# Reshaping a nanobody against a Dickeya ASCH domain

The starting design is a 120-residue nanobody that sits across a helix and several loops of an ASCH domain-containing protein from Dickeya. All structures and binding outcomes here come from computer prediction, not from experiments.

Target sequence: MKALSIRQSWAWLIVNGYKDIENRSWHTKYRGQVLIHAAATMPTPAEWREAMRVAQLAGAPAIPSFEMMDKGGIVGYATITGTCESSSSPWFFGPVGFMKLSG

Starting nanobody: QVQLQESGGGLVQAGGSLRLSCAASGSLSSINAMDWDRQAPGKQRELVATIKRDGVTIYADSVKGRFTISRDNAKNTVYLQMNSLKPEDTAVYYCNARVFLEDLNYKSYWGQGTQVTVSS

Backbone model:
Amino acid sequence: MKALSIRQSWAWLIVNGYKDIENRSWHTKYRGQVLIHAAATMPTPAEWREAMRVAQLAGAPAIPSFEMMDKGGIVGYATITGTCESSSSPWFFGPVGFMKLSG
Amino acid sequence: QVQLQESGGGLVQAGGSLRLSCAASGSLSSINAMDWDRQAPGKQRELVATIKRDGVTIYADSVKGRFTISRDNAKNTVYLQMNSLKPEDTAVYYCNARVFLEDLNYKSYWGQGTQVTVSS
């Protein structure tokens, strides 16, 4: 089974269905279910504020504290349905987006 | 490394307009998005407009229809055209460049801010 390793709070946003795009520098032909691994690394305050900033723009709910999130292992799954180089999603930063991530 | 310089702030009467500029220099090819944020006294900083590398723009509901973000690639400058200004728009406006760093996700570079004051 393929897995993607993603930093919190981004992993939480994906597995709970708020974030529909994962950003990478490479395309994949893989389609289907992927396991989401949440890194145990504590995000910097700047990284955390960025997630909150984009969540506010996207209309997502308040993000729980890092301490309340699962990490250091598989936290859920999502489905990759495609990749893109452009998107109207506030979660797309690029250069490549993996689309339709849901848990 | 990216450096940002804002300009165009000032005092304007309600209903008026201002155009903010953000000139970027440094390693510009790595910029994935340019943003305008604002921070009013006693409030948290708010992301109000984004223009992405692909030209897609996104606006906060509070400014939608009144503010327009645009880019002049020849001048490496991003603009915020602010129309129909309200006293509630009074804030320090900050320019931000989001740079993709795969191992750190993204890094933000911030300008110094420019004051916009809207009198009633």
């Amino acid at each position: 089974m393929k897995a993607l390793s993603i930093r919190q709070s981004w992993a939480w946003l994906i597995v709970n269905g708020y974030k529909d795009i994962e950003n990478r520098s490479w395309h994949t032909k893989y389609r289907g279910q992927v396991l989401i691994h949440a890194a145990a690394t504590m995000p910097t305050p700047a990284e955390w504020r960025e997630a909150m900033r984009v969540a506010q723009l996207a209309g997502a709910p308040a993000i729980p504290s890092f301490e309340m999130m699962d990490k250091g292992g598989i936290v859920g799954y999502a489905t990759i349905t495609g990749t893109c180089e452009s998107s109207s999603s506030p979660w797309f930063f690029g250069p490549v987006g993996f689309m339709k991530l849901s848990g | 490394q990216v450096q940002l310089q804002e300009s165009g702030g000032g005092l304007v009467q309600a209903g008026g307009s201002l155009r903010l500029s953000c000139a970027a220099s440094g390693s510009l090819s790595s910029i994935n998005a340019m943003d305008w944020d604002r921070q009013a006294p006693g409030k948290q900083r708010e992301l109000v407009a984004t223009i992405k590398r692909d030209g897609v723009t996104i606006y906060a509901d509070s400014v939608k229809g009144r503010f327009t973000i645009s880019r002049d690639n020849a001048k490496n400058t991003v603009y915020l055209q602010m129309n129909s200004l309200k006293p509630e728009d009074t804030a320090v406006y900050y320019c931000n460049a989001r740079v993709f760093l795969e191992d750190l996700n993204y890094k933000s570079y911030w300008g110094q801010g420019t004051q916009v004051t809207v009198s009633s």

Numbering runs sequentially along each chain, with no antibody scheme applied. On the target's helix, R53 forms salt bridges with the binder's D35 and D37 and rests against its L47 and W110. In CDR2, K52 and D54 hydrogen-bond to the target's loop from S86 to F92. In CDR3, R98 pairs with target E50, while F100 and Y106 lie against target loops.

Each trial applies swaps to the template, the best design so far. Swaps always name binder residues.

## Trial 1: D54→E, N96→D, N105→L, Y106→E

What do three acidic swaps and a leucine do?

Prediction: Computed binding goes down. D96 gains a salt bridge with target R53, and L105 reaches target A46 and E50. However, the longer E54 drops the hydrogen bond to target S86, and E106 gives up the tyrosine's contact with target F93. The losses seem to outweigh the gains.

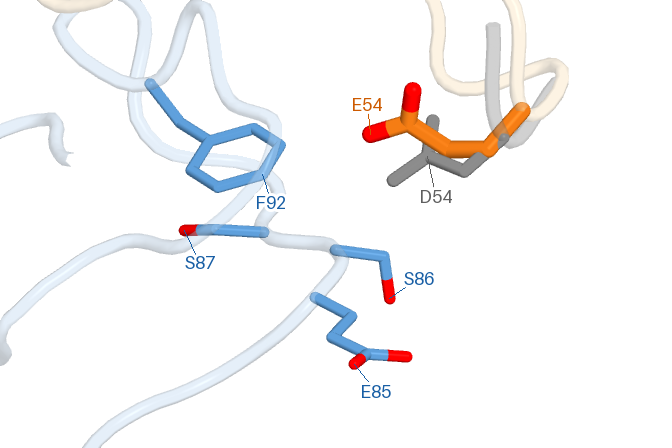
D54→E near target S86 and S87, with the old side chain gray, the new one orange and target residues blue. Each close-up shows one of several predicted models, with close polar atoms joined by dashes; the text goes by what most predictions agree on, which may be fewer bonds.

## Trial 2: R98→L, Y106→M

Can two aliphatic side chains serve in CDR3?

Prediction: The calculation strongly disfavors them and finds no reliable binding arrangement. Both original residues touch target F93, and R98 also pairs with target E50, which leucine cannot do.

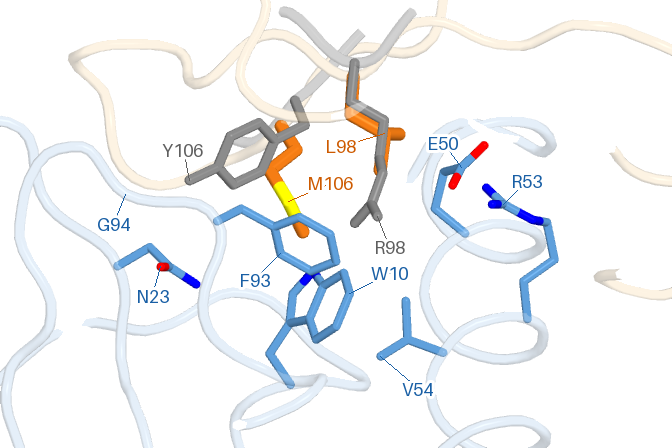
R98→L and Y106→M near target E50, R53 and F93.

## Trial 3: R98→E, Y106→W

What about a reversed charge and a larger ring?

Prediction: These swaps are expected to hurt badly, and the pose becomes uncertain. Glutamate might relieve repulsion from target R53, but it would put a negative charge beside target E50. Its effect cannot be separated from the tryptophan's.

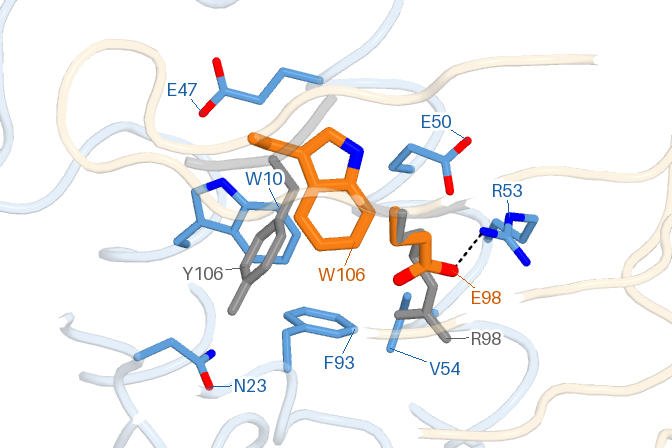
R98→E and Y106→W near target E50, R53 and F93.

## Trial 4: N105→Y, Y106→P

What if the tyrosine moves back one position, with proline behind it?

Prediction: Computed binding goes up, and this becomes the template. N105 has no stable partner, whereas Y105 lies against target W10, A46 and E47 and hydrogen-bonds to T44. P106 keeps the contact with target F93, and binder D103 gains a hydrogen bond to target W26. The ring probably supplies new buried surface, while proline may stiffen the loop.

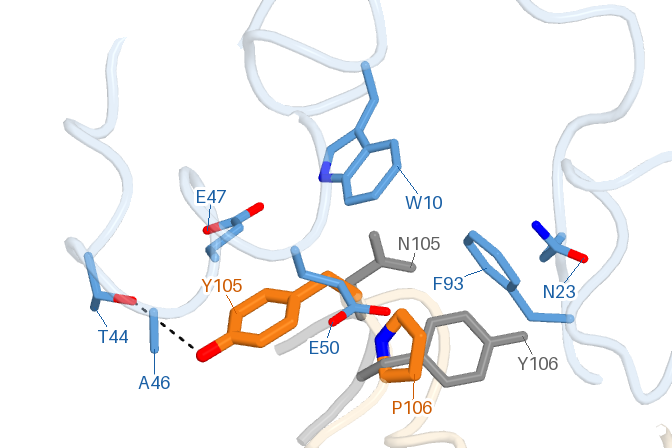
N105→Y and Y106→P near target W10, T44, E47 and F93.

## Trial 5: I58→Y, N96→D

How does an aromatic in CDR2 fare alongside an added acid?

Prediction: Computed binding falls sharply, with no dependable pose. I58 in the template nestles against target L57 and P90, where tyrosine may fit poorly. D96, replacing an asparagine that only brushes target R53, could also be responsible.

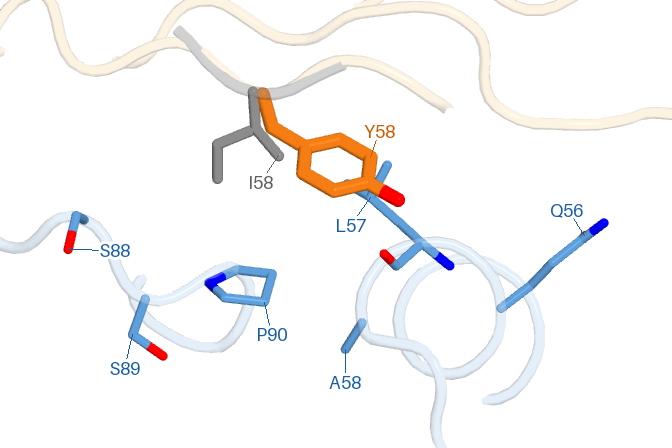
I58→Y near target L57 and P90, with the variant laid onto the template's pose.

## Trial 6: Y59→L, F100→V

Can two rings give way to smaller hydrophobic residues?

Prediction: The pair is disfavored by the calculation. Position 59 only grazes target L57 either way. F100 spreads across target N23, R24, S25, G94 and P95, but valine just skims F93 and G94. That lost coverage is the likely cost, despite new contacts elsewhere with target R7 and Q56.

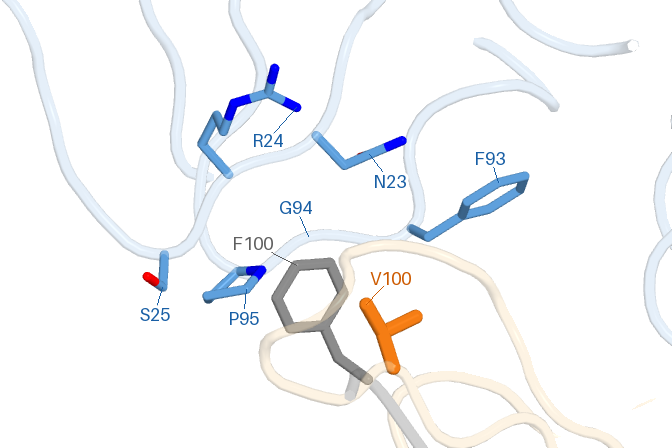
F100→V near target N23, R24, G94 and P95.

## Trial 7: D35→E, D54→N, F100→Y, Y105→N

What happens when three conservative swaps accompany a return to N105?

Prediction: Computed binding drops steeply, and no convincing complex forms. The swaps alter the binder's partners for target R53, S86 and P95, and remove the ring beside target W10. No single cause stands out.

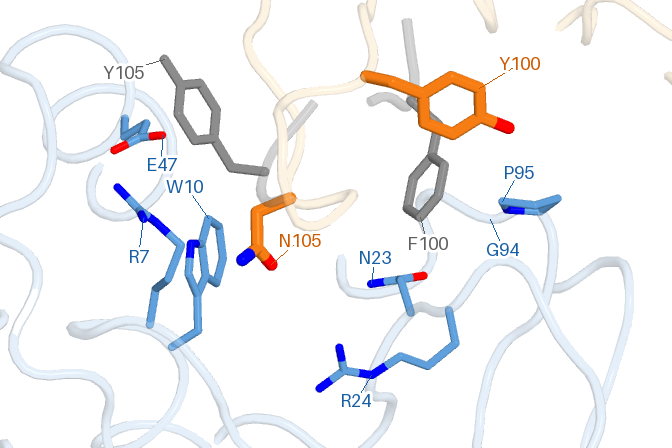
F100→Y and Y105→N near target W10, N23, E47 and P95.

## Trial 8: I58→F, P106→W

Do larger aromatics suit two hydrophobic contacts?

Prediction: The calculation weighs heavily against them and cannot place the binder confidently. Phenylalanine changes the shape presented to target L57 and P90, while tryptophan replaces the compact proline beside target F93. Either could disturb the fit.

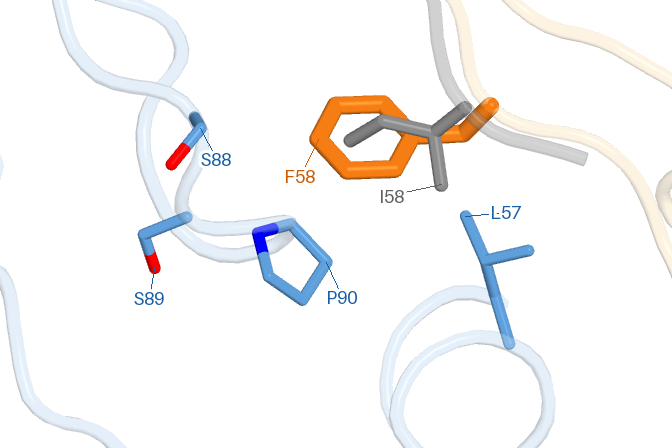
I58→F near target L57 and P90.

## Trial 9: N32→Y, I58→W, R98→I, D103→E

What comes of changing all three CDRs together?

Prediction: A large loss in computed binding follows, with the pose unresolved. In the template, N32 hydrogen-bonds to the backbone of target F93, I58 meets target L57 and P90, and D103 engages target R24 and W26. Removing R98's charge from beside target R53 evidently does not compensate for disturbing these.

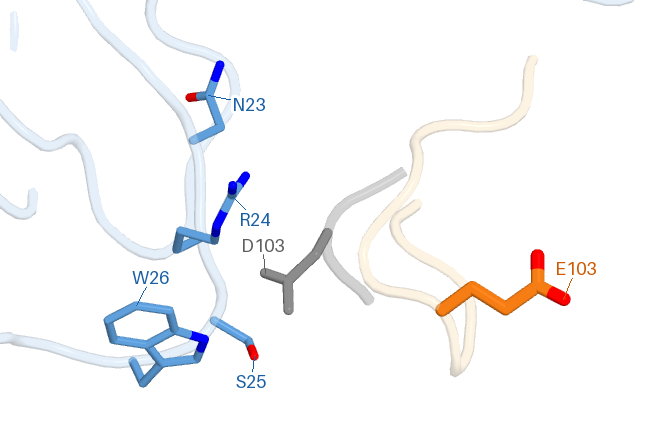
D103→E near target R24 and W26, with the variant laid onto the template's pose.

## Trial 10: D54→E, F100→L, D103→Y, S108→T

How does the interface respond to this mix of shapes and charges?

Prediction: Computed binding goes down a long way. L100 keeps only target P95 from the phenylalanine's patch. Y103 touches target R7 but forfeits the salt bridge to R24 and the hydrogen bond to W26. E54 again loses the hydrogen bond to target S86, and position 108 stays peripheral. The losses probably add up.

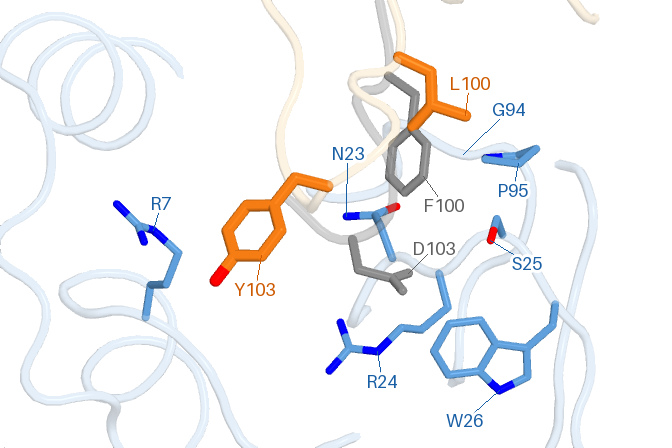
F100→L and D103→Y near target R7, R24, W26 and P95.

## Trial 11: D35→Y, T50→G, F100→G, Y105→S

What do one new ring and three small residues bring?

Prediction: They are strongly disfavored, leaving no trustworthy pose. Tyrosine cannot reproduce D35's salt bridge with target R53, and CDR3 loses the rings that cover target P95 and W10. T50 has little contact to lose.

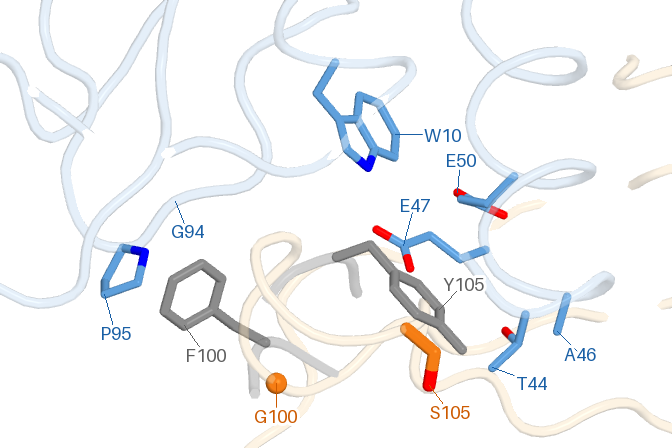
F100→G and Y105→S near target W10, E47 and P95, with the variant laid onto the template's pose.

## Trial 12: D54→K, Y105→H

Can lysine and histidine find partners on the target?

Prediction: The swaps are expected to hurt. K54 forms a salt bridge with target E85 but abandons the hydrogen bonds to S86 and S87. H105 hydrogen-bonds to target E47 and touches R7, yet leaves W10. Binder D103 also lets go of target W26. The new polar pairings apparently repay less than they cost.

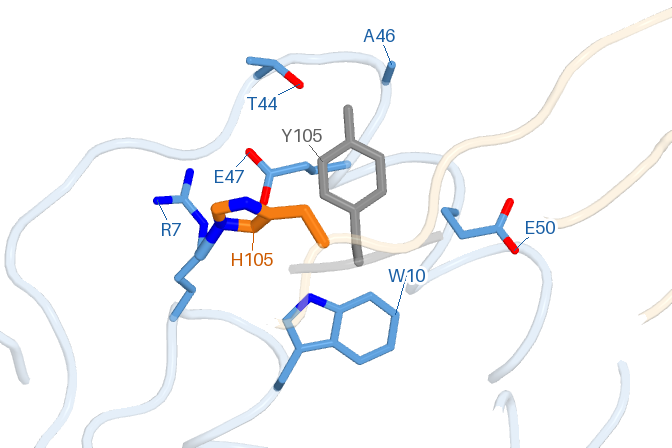
Y105→H near target R7, W10 and E47.

## Trial 13: D35→E, R98→F, F100→N, S108→N

What if phenylalanine sits at 98 instead of 100, with two polar swaps alongside?

Prediction: Computed binding plunges, and the binder has no clear placement. Asparagine at 100 offers less surface to target G94 and P95, and the longer E35 may misalign the salt bridge to target R53. These remain guesses without a pose.

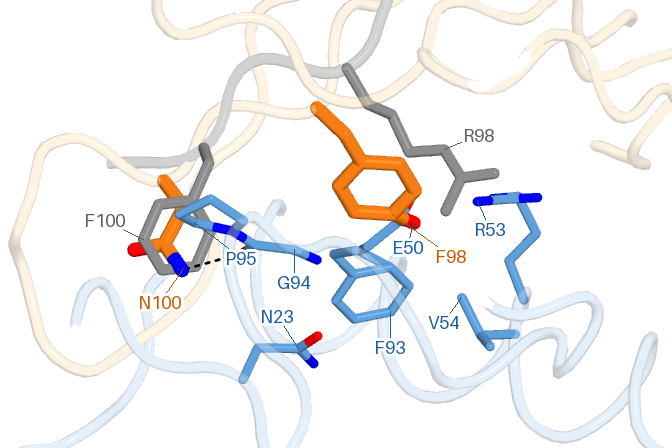
R98→F and F100→N near target E50, R53, F93 and P95.

## Trial 14: Y105→R, P106→G

Does a positive charge followed by glycine suit CDR3?

Prediction: The calculation disfavors this combination. R105 forms a salt bridge with target E47, but approaches the like-charged R7 and leaves W10. Target F93 loses both its contact with binder 106 and its hydrogen bond with binder N32. Glycine may also loosen the loop.

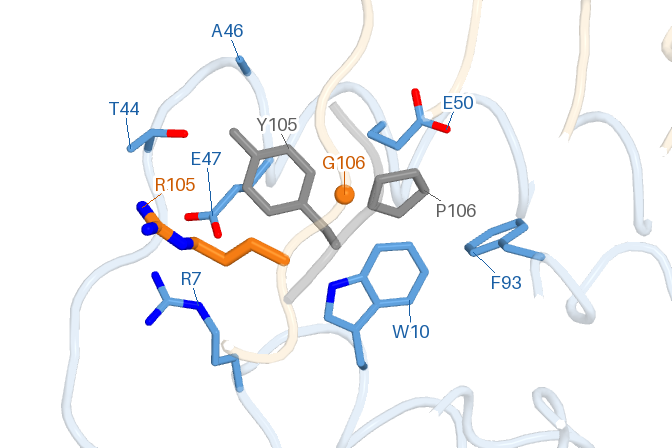
Y105→R and P106→G near target R7, W10, E47 and F93.

## Trial 15: N32→E, V56→T, I58→F, F100→Y

How do two aromatic swaps and two polar ones combine?

Prediction: They are expected to hurt greatly. E32 touches target F93 without the asparagine's backbone hydrogen bond, and Y100 shifts toward F93, away from R24, S25 and P95. Yet T56 reaches target S88, and F58 adds S89 while keeping L57 and P90. The contacts only partly explain so large a drop.

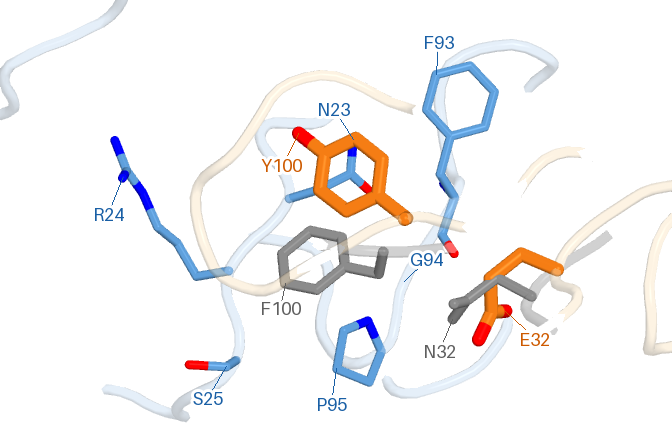
N32→E and F100→Y near target N23, F93 and P95.

## Trial 16: L28→T, R53→K, V99→I, L104→D

What does an aspartate in CDR3 do, with three swaps outside the interface?

Prediction: This set is favored by the calculation and becomes the template. Binder positions 28, 53 and 99 make no lasting target contact before or after. L104 only brushes target R7, whereas D104 hydrogen-bonds to R7's backbone and, through its own backbone, to target W10. Binder Y105 gains hydrogen bonds to the backbone of target Q8 and S9.

This network plausibly outweighs D104's closeness to the negative target E22 and the lost hydrogen bonds to target F93 and W26, though the other swaps may contribute.

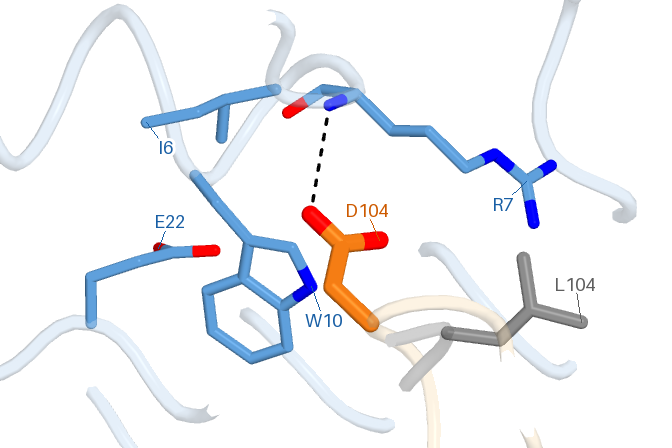
L104→D near target R7, W10 and E22.

## Trial 17: V56→Q, Y105→G

What results from lengthening one side chain and removing another?

Prediction: Computed binding goes far down. Q56 improves on valine's faint contact, hydrogen-bonding to target S86 and touching S88. But G105 merely grazes target R7, where tyrosine covers R7, Q8, W10, P43 and E47. Losing the ring is the likelier cause, even though binder P106 now reaches target W10.

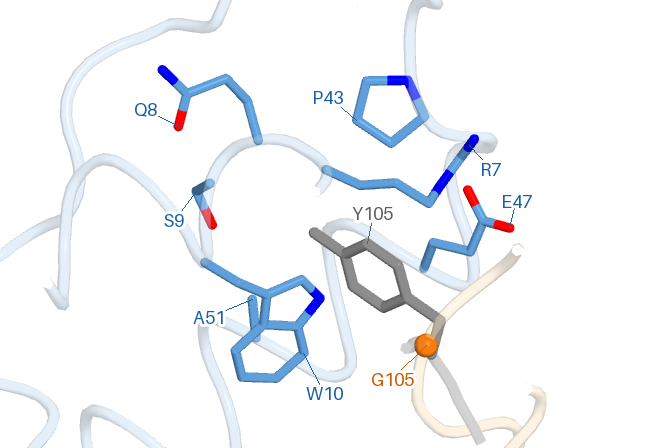
Y105→G near target R7, Q8, W10, P43 and E47.

## Trial 18: V56→I, I58→V

What if two CDR2 residues trade places?

Prediction: The exchange is expected to help, and it becomes the template. Isoleucine's extra carbon turns a glancing contact into packing along target S86, S87 and S88, while V58 still meets target L57 and P90. Binder D104 also gains a salt bridge to target K19 and a hydrogen bond to N23's backbone, so the binder may be settling better overall.

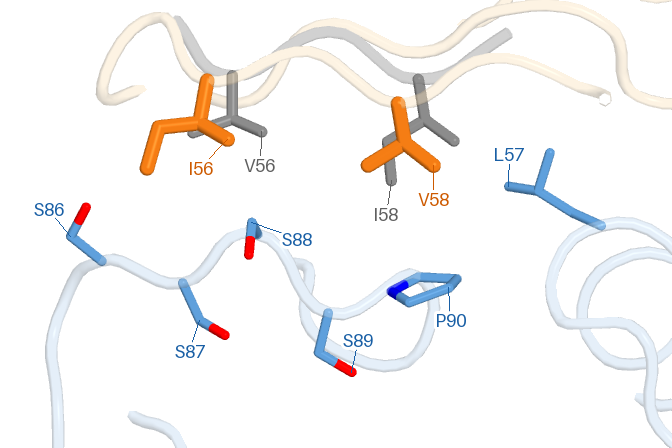
V56→I and I58→V near target L57, S86, S88 and P90.

## Trial 19: T50→K, I56→V

How does lysine at 50 fare with valine back at 56?

Prediction: Computed binding declines drastically, and no pose is credible. Earlier templates dock with V56, which casts suspicion on the lysine. It replaces a small threonine beside target L57, where a long, charged chain may not fit.

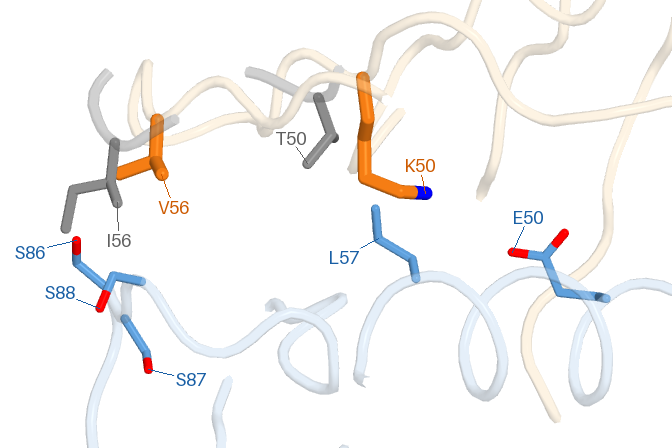
T50→K and I56→V near target E50, L57 and S88.

## The final design

The best design comes from trial 18, and its computed binding is far better than the start's, with a confidently modelled interface. It carries N105→Y and Y106→P from trial 4, L28→T, R53→K, V99→I and L104→D from trial 16, and V56→I and I58→V.

Final nanobody: QVQLQESGGGLVQAGGSLRLSCAASGSTSSINAMDWDRQAPGKQRELVATIKKDGITVYADSVKGRFTISRDNAKNTVYLQMNSLKPEDTAVYYCNARIFLEDDYPKSYWGQGTQVTVSS

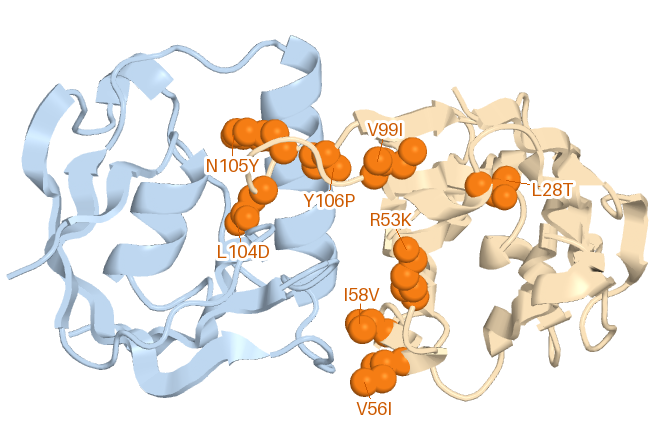
The final complex, with the target pale blue, the binder pale orange and side chains that differ from the start as orange spheres.

## What this target wants

The predictions favor two aromatic anchors in the binder's CDR3: phenylalanine at 100, across target N23 to S25 and F93 to P95, and tyrosine at 105, against target R7, W10 and E47. Around them, they favor aspartates at 103 and 104, which end up paired with target R7 and K19, and a compact proline at 106 beside target F93.

Target R53 is met throughout the templates by the binder's D35 and D37, flanked by L47 and W110. In CDR2, the calculation favors keeping K52 and a short D54 for hydrogen bonds to the serine-rich loop, with isoleucine at 56 and valine at 58 for packing.

Variants that replace either anchor, put an aromatic at 58, remove R98 or place lysine at 50 are all disfavored, although every trial combines swaps, so individual blame is uncertain. Above all, the predictions argue against trading established packing and hydrogen bonds for a new salt bridge.